Side-chain swaps in a minibinder against a VOC domain-containing protein

The target was a VOC domain-containing protein, and the sequence used may represent a single domain of it.

Target sequence: MNDLISNMKLNHLSFPSADTAATAQFFEQYLGFTVSGVWEKSYILKRPGFDVVIDHTGSDVPAWPRAFHAGFELPSLEAVRKLYERFKADGVEMETEVFNNGRGSRFFCRAPGGVMFELNTRADAAPEYRDSFQN

Its binding site spanned one face of a helix, strand residues and neighbouring loops, and mixed hydrophobic side chains with charges of both signs. The binder was a helical minibinder of 70 residues.

Starting binder sequence: GFDALMEIIRADEELREKLALFGVDTVRDYYELKRREHSGSDTLTPEQFDEAAAEVIAALYKAEEYADLQ

Co-folded model of the target and the binder:
Amino acid sequence: MNDLISNMKLNHLSFPSADTAATAQFFEQYLGFTVSGVWEKSYILKRPGFDVVIDHTGSDVPAWPRAFHAGFELPSLEAVRKLYERFKADGVEMETEVFNNGRGSRFFCRAPGGVMFELNTRADAAPEYRDSFQN
Amino acid sequence: GFDALMEIIRADEELREKLALFGVDTVRDYYELKRREHSGSDTLTPEQFDEAAAEVIAALYKAEEYADLQ
């Protein structure tokens, strides 16, 4: 028998932004979301099993803690490299080039509004790290 | 070229730590990317090499800042 907590689902995150249209466009263009609603400059975007809200902050630009980020996994190093090159060519704010310190190849970048993303693969991770984030 | 960059890295204690962390293949990939950005040929001038090498080293330090993040 599962308990109440075992049946909870993480169904959304909210990302504040002073420029919600630009942030929402980034999620739709690059992260596989589709805009499903707009309300007073805030956006609701959807992927299978997960929603994102882009909340309008007015004129205040959010201050993001250095370590805050969300990660997206790709199936291979080649996929990570292709996305890196596309983001770089499109002028996305890149924090790193692609690197691998044993945990798999990855790079960090920022969406409009300043929220950081990690794009990674575990396909080339050392064996002890390949089960990280796996269900 | 790449061998000269590796000599520079291996001669410096801090850079050897980056090499141990990321591996030679990462350094090679970074060097090839920066070389292509500076020249349409396989050969760089000494000034172009110094710039590319500095950019590779900067990229290694930047990656290290993020290496502890999950």

In the starting model, binder helix 2 lay against target Phe99 and Asn101, while helix 3 formed salt bridges with target Arg81, Lys88 and Glu97. Helix 4 covered the area around target Phe99, Phe108 and Met116, and the C-terminal tail reached target His69, Arg103 and Arg106. All structures, and every gain, loss or lack of change described here, were computed rather than measured. Each round modified the working design, meaning the best design up to that point, and was judged against it.

1. The swaps A63Y and A67L, both in helix 4, were predicted to weaken binding greatly. Binder Ala63 had rested on target Phe99, and binder Ala67 had sat against target Asn101 while its backbone hydrogen-bonded to Asn101 and Arg106. The variant could not be placed reliably on the target. This face of the helix probably lay too close to the target for larger side chains, although either swap could have been responsible. Neither was kept.

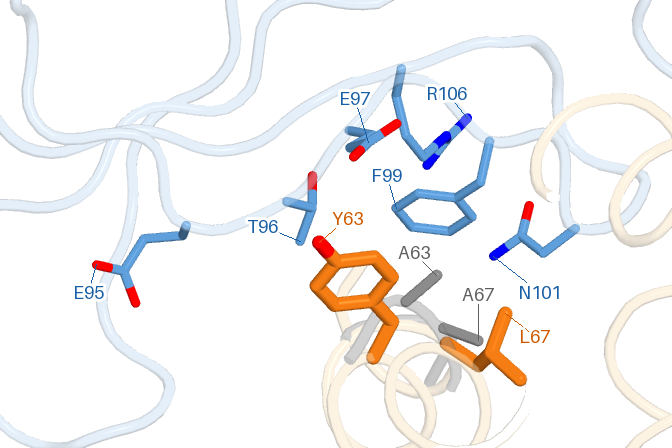
Binder swaps A63Y and A67L near target Phe99, Asn101 and Arg106, with old side chains in gray, new ones in orange and target residues in blue. Each close-up shows one of several predicted models, with close polar atoms joined by dashes; some don't hold up in repeat predictions, and the text doesn't count them.

2. With E17R in helix 2 and Q70D in the tail, predicted binding was essentially unchanged. Binder position 17 made no lasting contact with the target as either glutamate or arginine. Binder Gln70 had hydrogen-bonded to target Arg103, whereas Asp70 formed a salt bridge with it, made a backbone hydrogen bond to target His69 and touched target Phe133. The added contacts brought no net benefit in this pairing, and the starting sequence remained the working design.

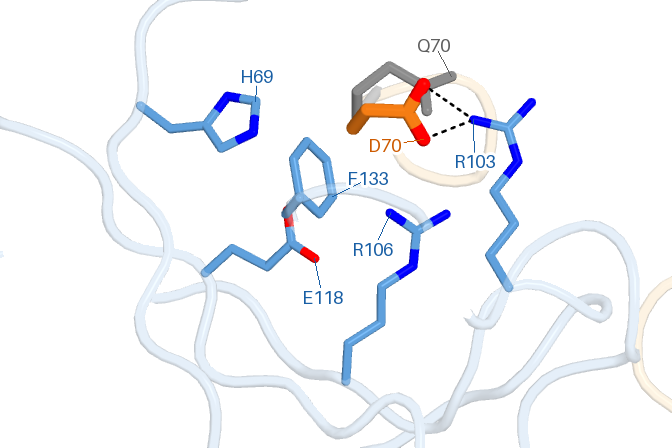
Binder swap Q70D with target His69, Arg103 and Phe133.

3. Q70D alone had a neutral predicted effect. Binder Asp70 again replaced the hydrogen bond to target Arg103 with a salt bridge and bonded through its backbone to target His69. An acid complements arginine, but an ion pair at a flexible chain end may gain little over contact with water. The result also suggested that E17R had not been masking a benefit. The swap was not adopted in this round.

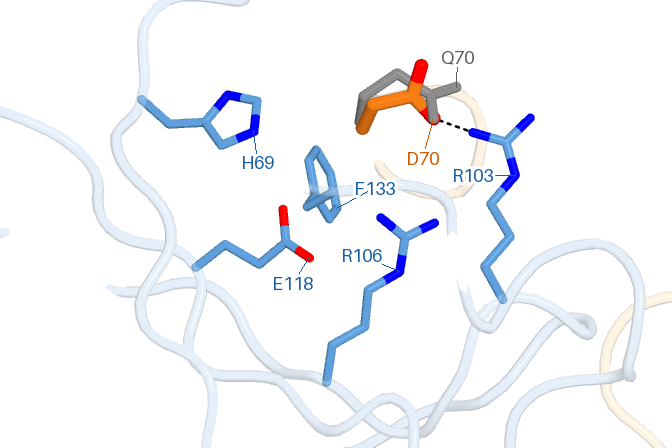
Binder swap Q70D beside target His69, Arg103 and Arg106.

4. Predicted affinity decreased when D29N in helix 3 was combined with Y66R in helix 4. Binder Asp29 had formed a salt bridge with target Arg81. Binder Tyr66 had hydrogen-bonded to target Glu95 and lain across that residue, Thr96, Phe99, Phe108 and Met116. No dependable model of the new complex emerged. Putting a charge in place of a ring on a largely hydrophobic patch was a plausible cause, but its effect could not be separated from the loss of charge at position 29. Both swaps were discarded.

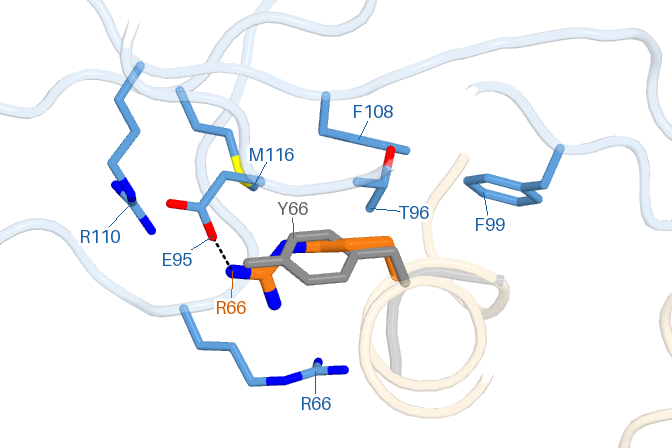
Binder swap Y66R among target Glu95, Thr96, Phe99, Phe108 and Met116.

5. Y30M in helix 3, together with Q70D, was predicted to boost binding greatly. Binder Tyr30 had contacted target Glu97 and Val98 and hydrogen-bonded to the Val98 backbone, whereas Met30 touched only Glu97. Binder Asp70 repeated its contacts with target His69 and Arg103. Elsewhere on helix 3, binder Thr26 now met target Phe99 and hydrogen-bonded to the backbone of target Asn100, and binder Leu33 reached target Tyr84. Because Q70D alone had been neutral, the gain pointed to Y30M, by itself or in concert with Asp70. The slimmer, more flexible methionine may have let the rest of the helix settle against the target. This variant became the working design.

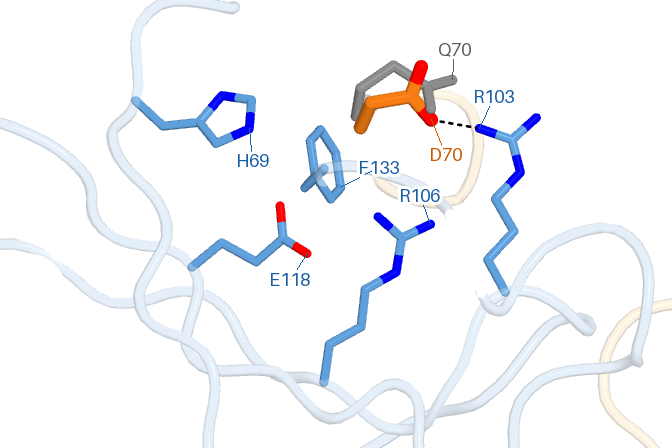
Binder swap Q70D shown with target His69, Arg103, Arg106, Glu118 and Phe133.

6. The predicted effect of E51A and A59G, both in helix 4, was positive. Binder position 51 had no stable target contact before or after, and Gly59 only grazed target Glu97, against which Ala59 had packed. Binder Leu33 gained contact with target Val98, and binder Lys34 gained a hydrogen bond to target Tyr84 and packing against Glu97. Binder Lys62 lost its salt bridge to target Glu95. Removing a methyl group may have allowed helix 3 to fit more closely, but the removal of a negative charge at position 51 could also have contributed. Both swaps were carried forward.

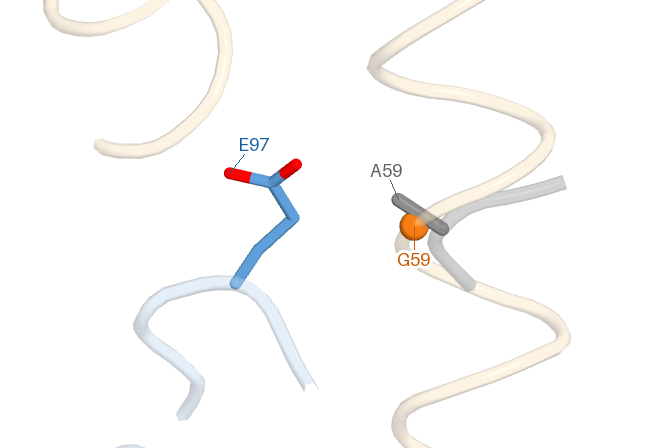
Binder swap A59G next to target Glu97.

7. Predicted binding was sharply reduced by E37I in helix 3 and A63G in helix 4. Binder Glu37 had paired with target Lys88, and binder Ala63 had touched target Phe99. The variant had no trustworthy bound arrangement. Isoleucine could not preserve the salt bridge, while glycine removed the contacting methyl group and may have loosened the helix. Either loss could have mattered, and the pair was rejected.

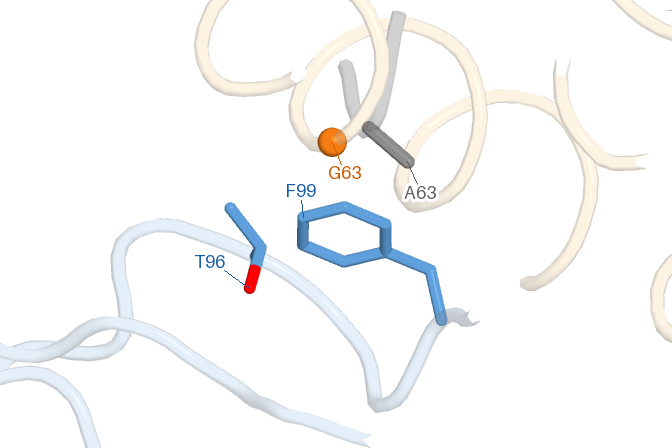
Binder swap A63G with target Thr96 and Phe99.

8. A20G in helix 2 and K62R in helix 4 left predicted affinity about level. Binder position 20 did not steadily engage the target in either form. Binder Lys62 had lain against target Glu95 and Thr96. Arg62 kept the Thr96 contact and formed both a salt bridge with Glu95 and a hydrogen bond to its backbone. Despite the matching charges there was no overall gain, so the working design stayed as it was.

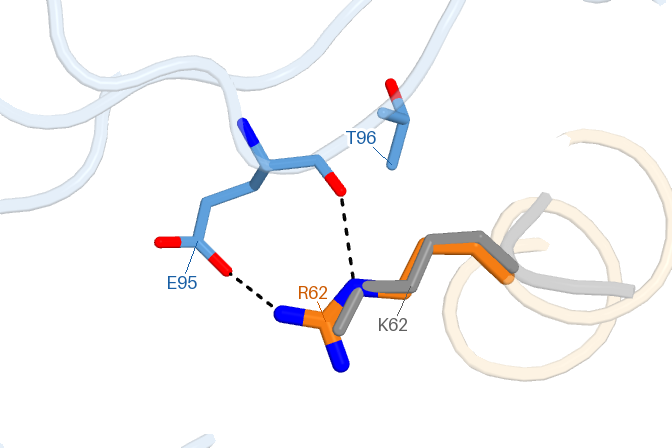
Binder swap K62R with target Glu95 and Thr96.

9. On its own, K62R was predicted neither to strengthen nor to weaken binding appreciably. Binder Arg62 made the same contacts with target Glu95 and Thr96 as in round 8, so a hidden penalty from A20G was unlikely. The new polar bonds may only have repaid the cost of stripping water from the charged groups. Lysine was retained.

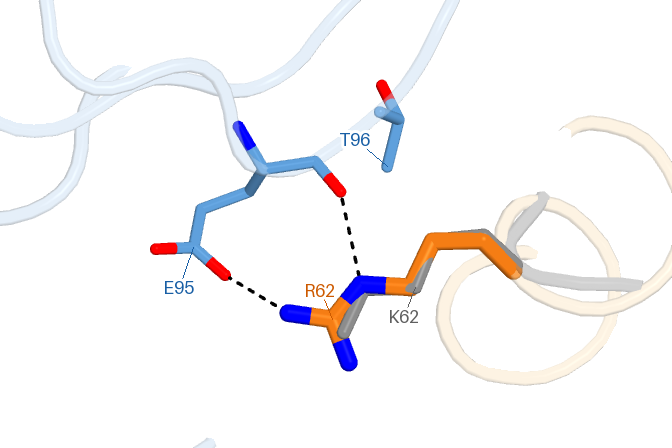
Old and new side chains of binder swap K62R beside target Glu95 and Thr96.

10. F22Y in helix 2 and T26Y in helix 3 had a strongly negative predicted effect. Binder Phe22 had leaned on target Phe99 and Asn101, and binder Thr26 had touched Phe99 while hydrogen-bonding to the backbone of target Asn100. The modelling found no convincing placement for the variant. A tyrosine ring may have been too large for the space threonine occupied, or the extra hydroxyl at position 22 may have been buried without a partner. Neither swap was tested alone, and neither was kept.

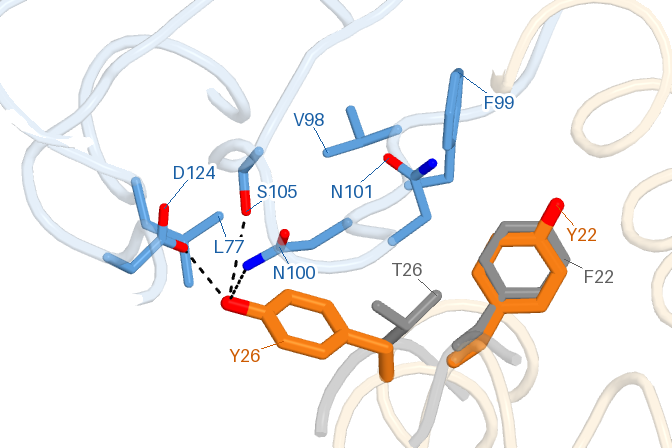
Binder swaps F22Y and T26Y around target Val98, Phe99, Asn100 and Asn101.

11. The tail swaps D68G and D70L were predicted to diminish binding. Binder Asp68 had only brushed target Arg103, and Gly68 made no persistent contact. Binder Leu70 lay against Arg103 but lacked the salt bridge and the backbone hydrogen bond to target His69 that Asp70 had made. Hydrogen bonds from binder Lys34 to target Tyr84 and from the binder Leu69 backbone to target Arg106 also disappeared. Removing two acids near these arginines, while adding a flexible glycine, probably left the tail less well anchored. The variant was dropped.

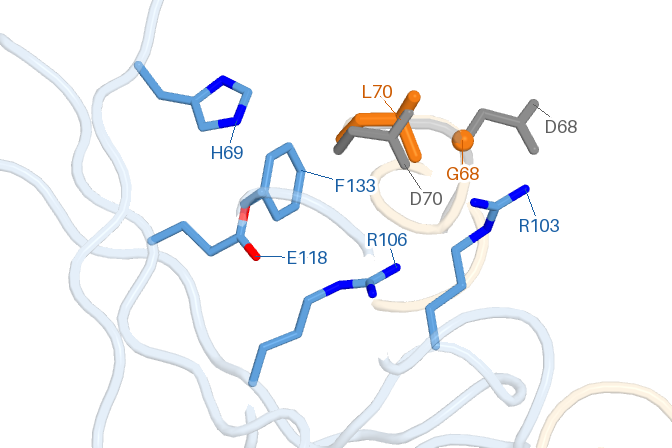
Binder swaps D68G and D70L near target His69, Arg103 and Arg106.

12. Predicted affinity decreased steeply with Y66R in helix 4 and D70E in the tail. Binder Arg66 formed a salt bridge with target Glu95 and still touched Thr96, Phe108 and Met116, but it lost the tyrosine's contact with Phe99 and brought a positive charge close to the target's own Arg66 and Arg110. Binder Glu70 preserved the bonds made by aspartate and added contact with target Phe133. Binder Leu33, Lys34 and Lys62 lost interactions with target Val98, Tyr84 and Glu95, respectively. Repulsion and poorer packing at binder position 66 were the likelier explanation, consistent with round 4, although neither round isolated Y66R. The working design was left unaltered.

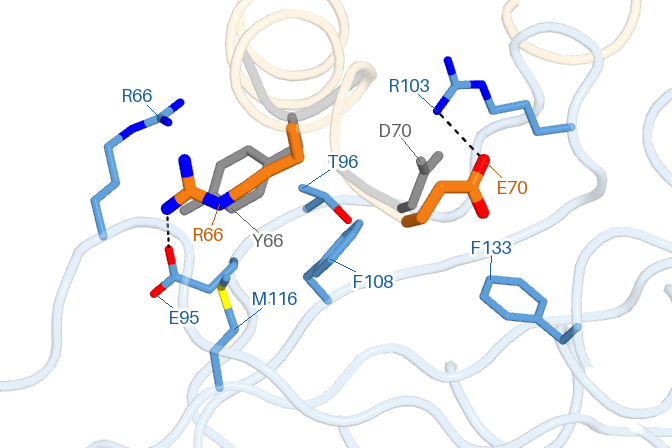
Binder swaps Y66R and D70E with target Arg66, Glu95, Arg103, Phe108 and Met116.

13. After L33R in helix 3, predicted binding was much the same. Binder Leu33 had contacted target Tyr84, Glu85 and Val98. Arg33 stayed on Tyr84 and formed salt bridges with target Glu85 and Glu97. Meanwhile, binder Lys34 lost its hydrogen bond to Tyr84 and its packing against Glu97, and binder Lys62 lost contact with target Thr96. The new ion pairs appeared to offset these losses without exceeding them, and leucine stayed in place.

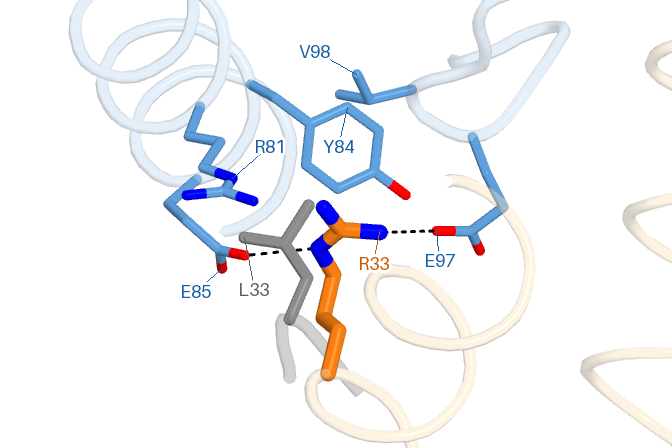
Binder swap L33R among target Tyr84, Glu85, Glu97 and Val98.

14. The single swap D29L in helix 3 was predicted to strengthen binding. Binder Asp29 had both lain against target Arg81 and formed a salt bridge with it. Leu29 gave up the ion pair but remained against Arg81 and also reached target Val98, while binder Glu37 added packing against target Lys88. The hydrocarbon portion of the arginine and the nearby valine probably offered a surface better suited to leucine than to a partly buried acid. The swap entered the working design.

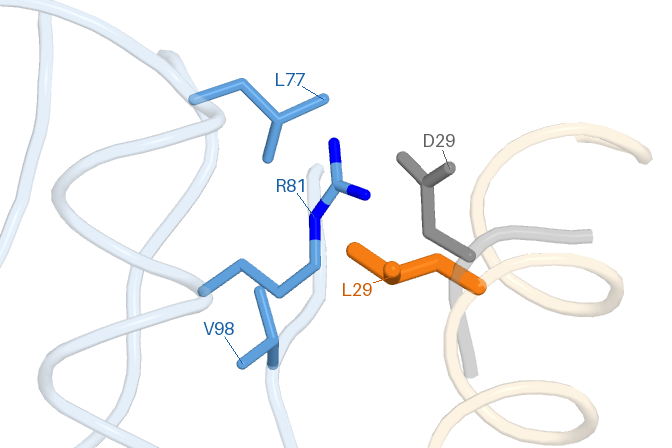
Binder swap D29L with target Leu77, Arg81 and Val98.

15. E37W in helix 3 produced a large decrease in predicted affinity. Binder Glu37 had packed against target Lys88 and formed a salt bridge with it, and the tryptophan variant could not be positioned with any certainty. Loss of the charge pair, the bulk of the ring, or both may have been responsible. The missing acid would also fit round 7, in which isoleucine occupied this position. Glutamate was kept.

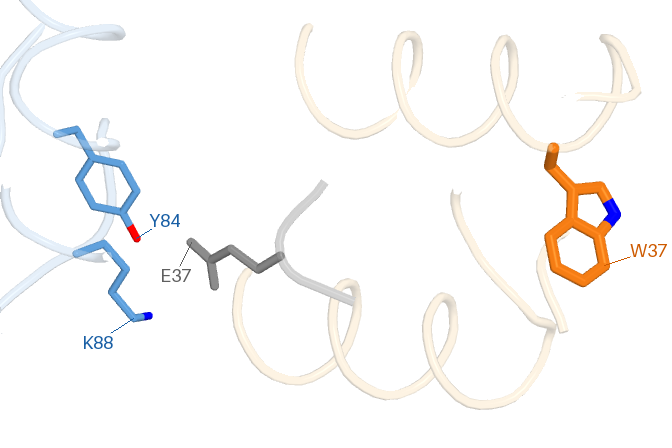
Binder swap E37W near target Tyr84 and Lys88, with the variant superimposed on the earlier design's pose.

16. K62R and Y66F, both in helix 4, made little difference to predicted binding. Binder Arg62 again exchanged lysine's packing on target Glu95 for a salt bridge and a hydrogen bond to its backbone, while staying against Thr96. Binder Phe66 lost the hydrogen bond to Glu95 but kept the ring contacts with target Glu95, Thr96, Phe99, Phe108 and Met116. As K62R had been neutral earlier, the ring at position 66 seemed to matter more than its hydroxyl. Neither swap was adopted.

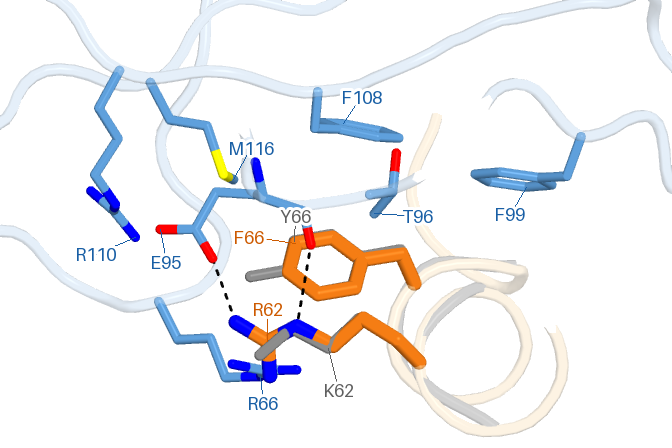
Binder swaps K62R and Y66F with target Glu95, Thr96, Phe99, Phe108 and Met116.

The best design overall came from round 14. It carried D29L, Y30M, E51A, A59G and Q70D, its interface was modelled with confidence, and its predicted binding was greatly improved over the start.

Final binder sequence: GFDALMEIIRADEELREKLALFGVDTVRLMYELKRREHSGSDTLTPEQFDAAAAEVIAGLYKAEEYADLD

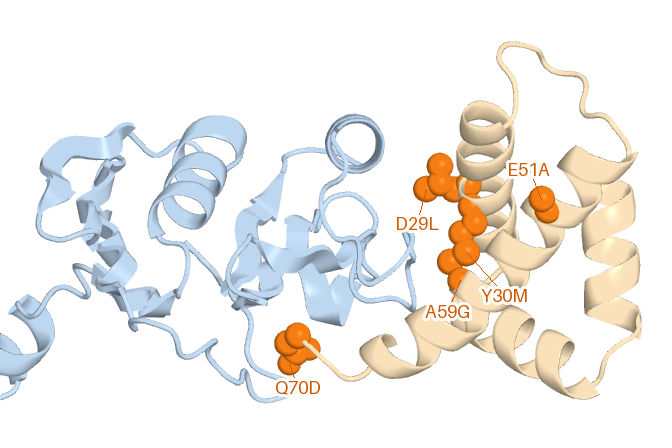
The whole final complex, with the target in pale blue, the binder in pale orange and the side chains that differ from the start as orange spheres.

Taken together, the predictions favored a binder that covered the target's hydrophobic residues with well-fitted side chains and met nearby basic residues with acids. On binder helix 3, they favored leucine at position 29 against target Arg81 and Val98, methionine over tyrosine at 30, and glutamate at 37 opposite target Lys88. On helix 4, they favored an aromatic ring at position 66, either tyrosine or phenylalanine, over target Phe99, Phe108 and Met116. Binder Phe22, Thr26, Ala63 and Ala67 completed the fit around the target loop from Phe99 to Asn101, and an acidic tail suited target Arg103. Binder Ala51 and Gly59 were supported only as a pair.

The predictions argued against replacing binder Glu37 with a hydrophobic residue. On the evidence of paired swaps, they also disfavored arginine at binder position 66, added bulk at 63 and 67 or at 22 and 26, and removal of both tail acids. Extra salt bridges from binder positions 33, 62 or 70 did not by themselves increase predicted affinity, whereas every predicted gain came with new packing along helix 3.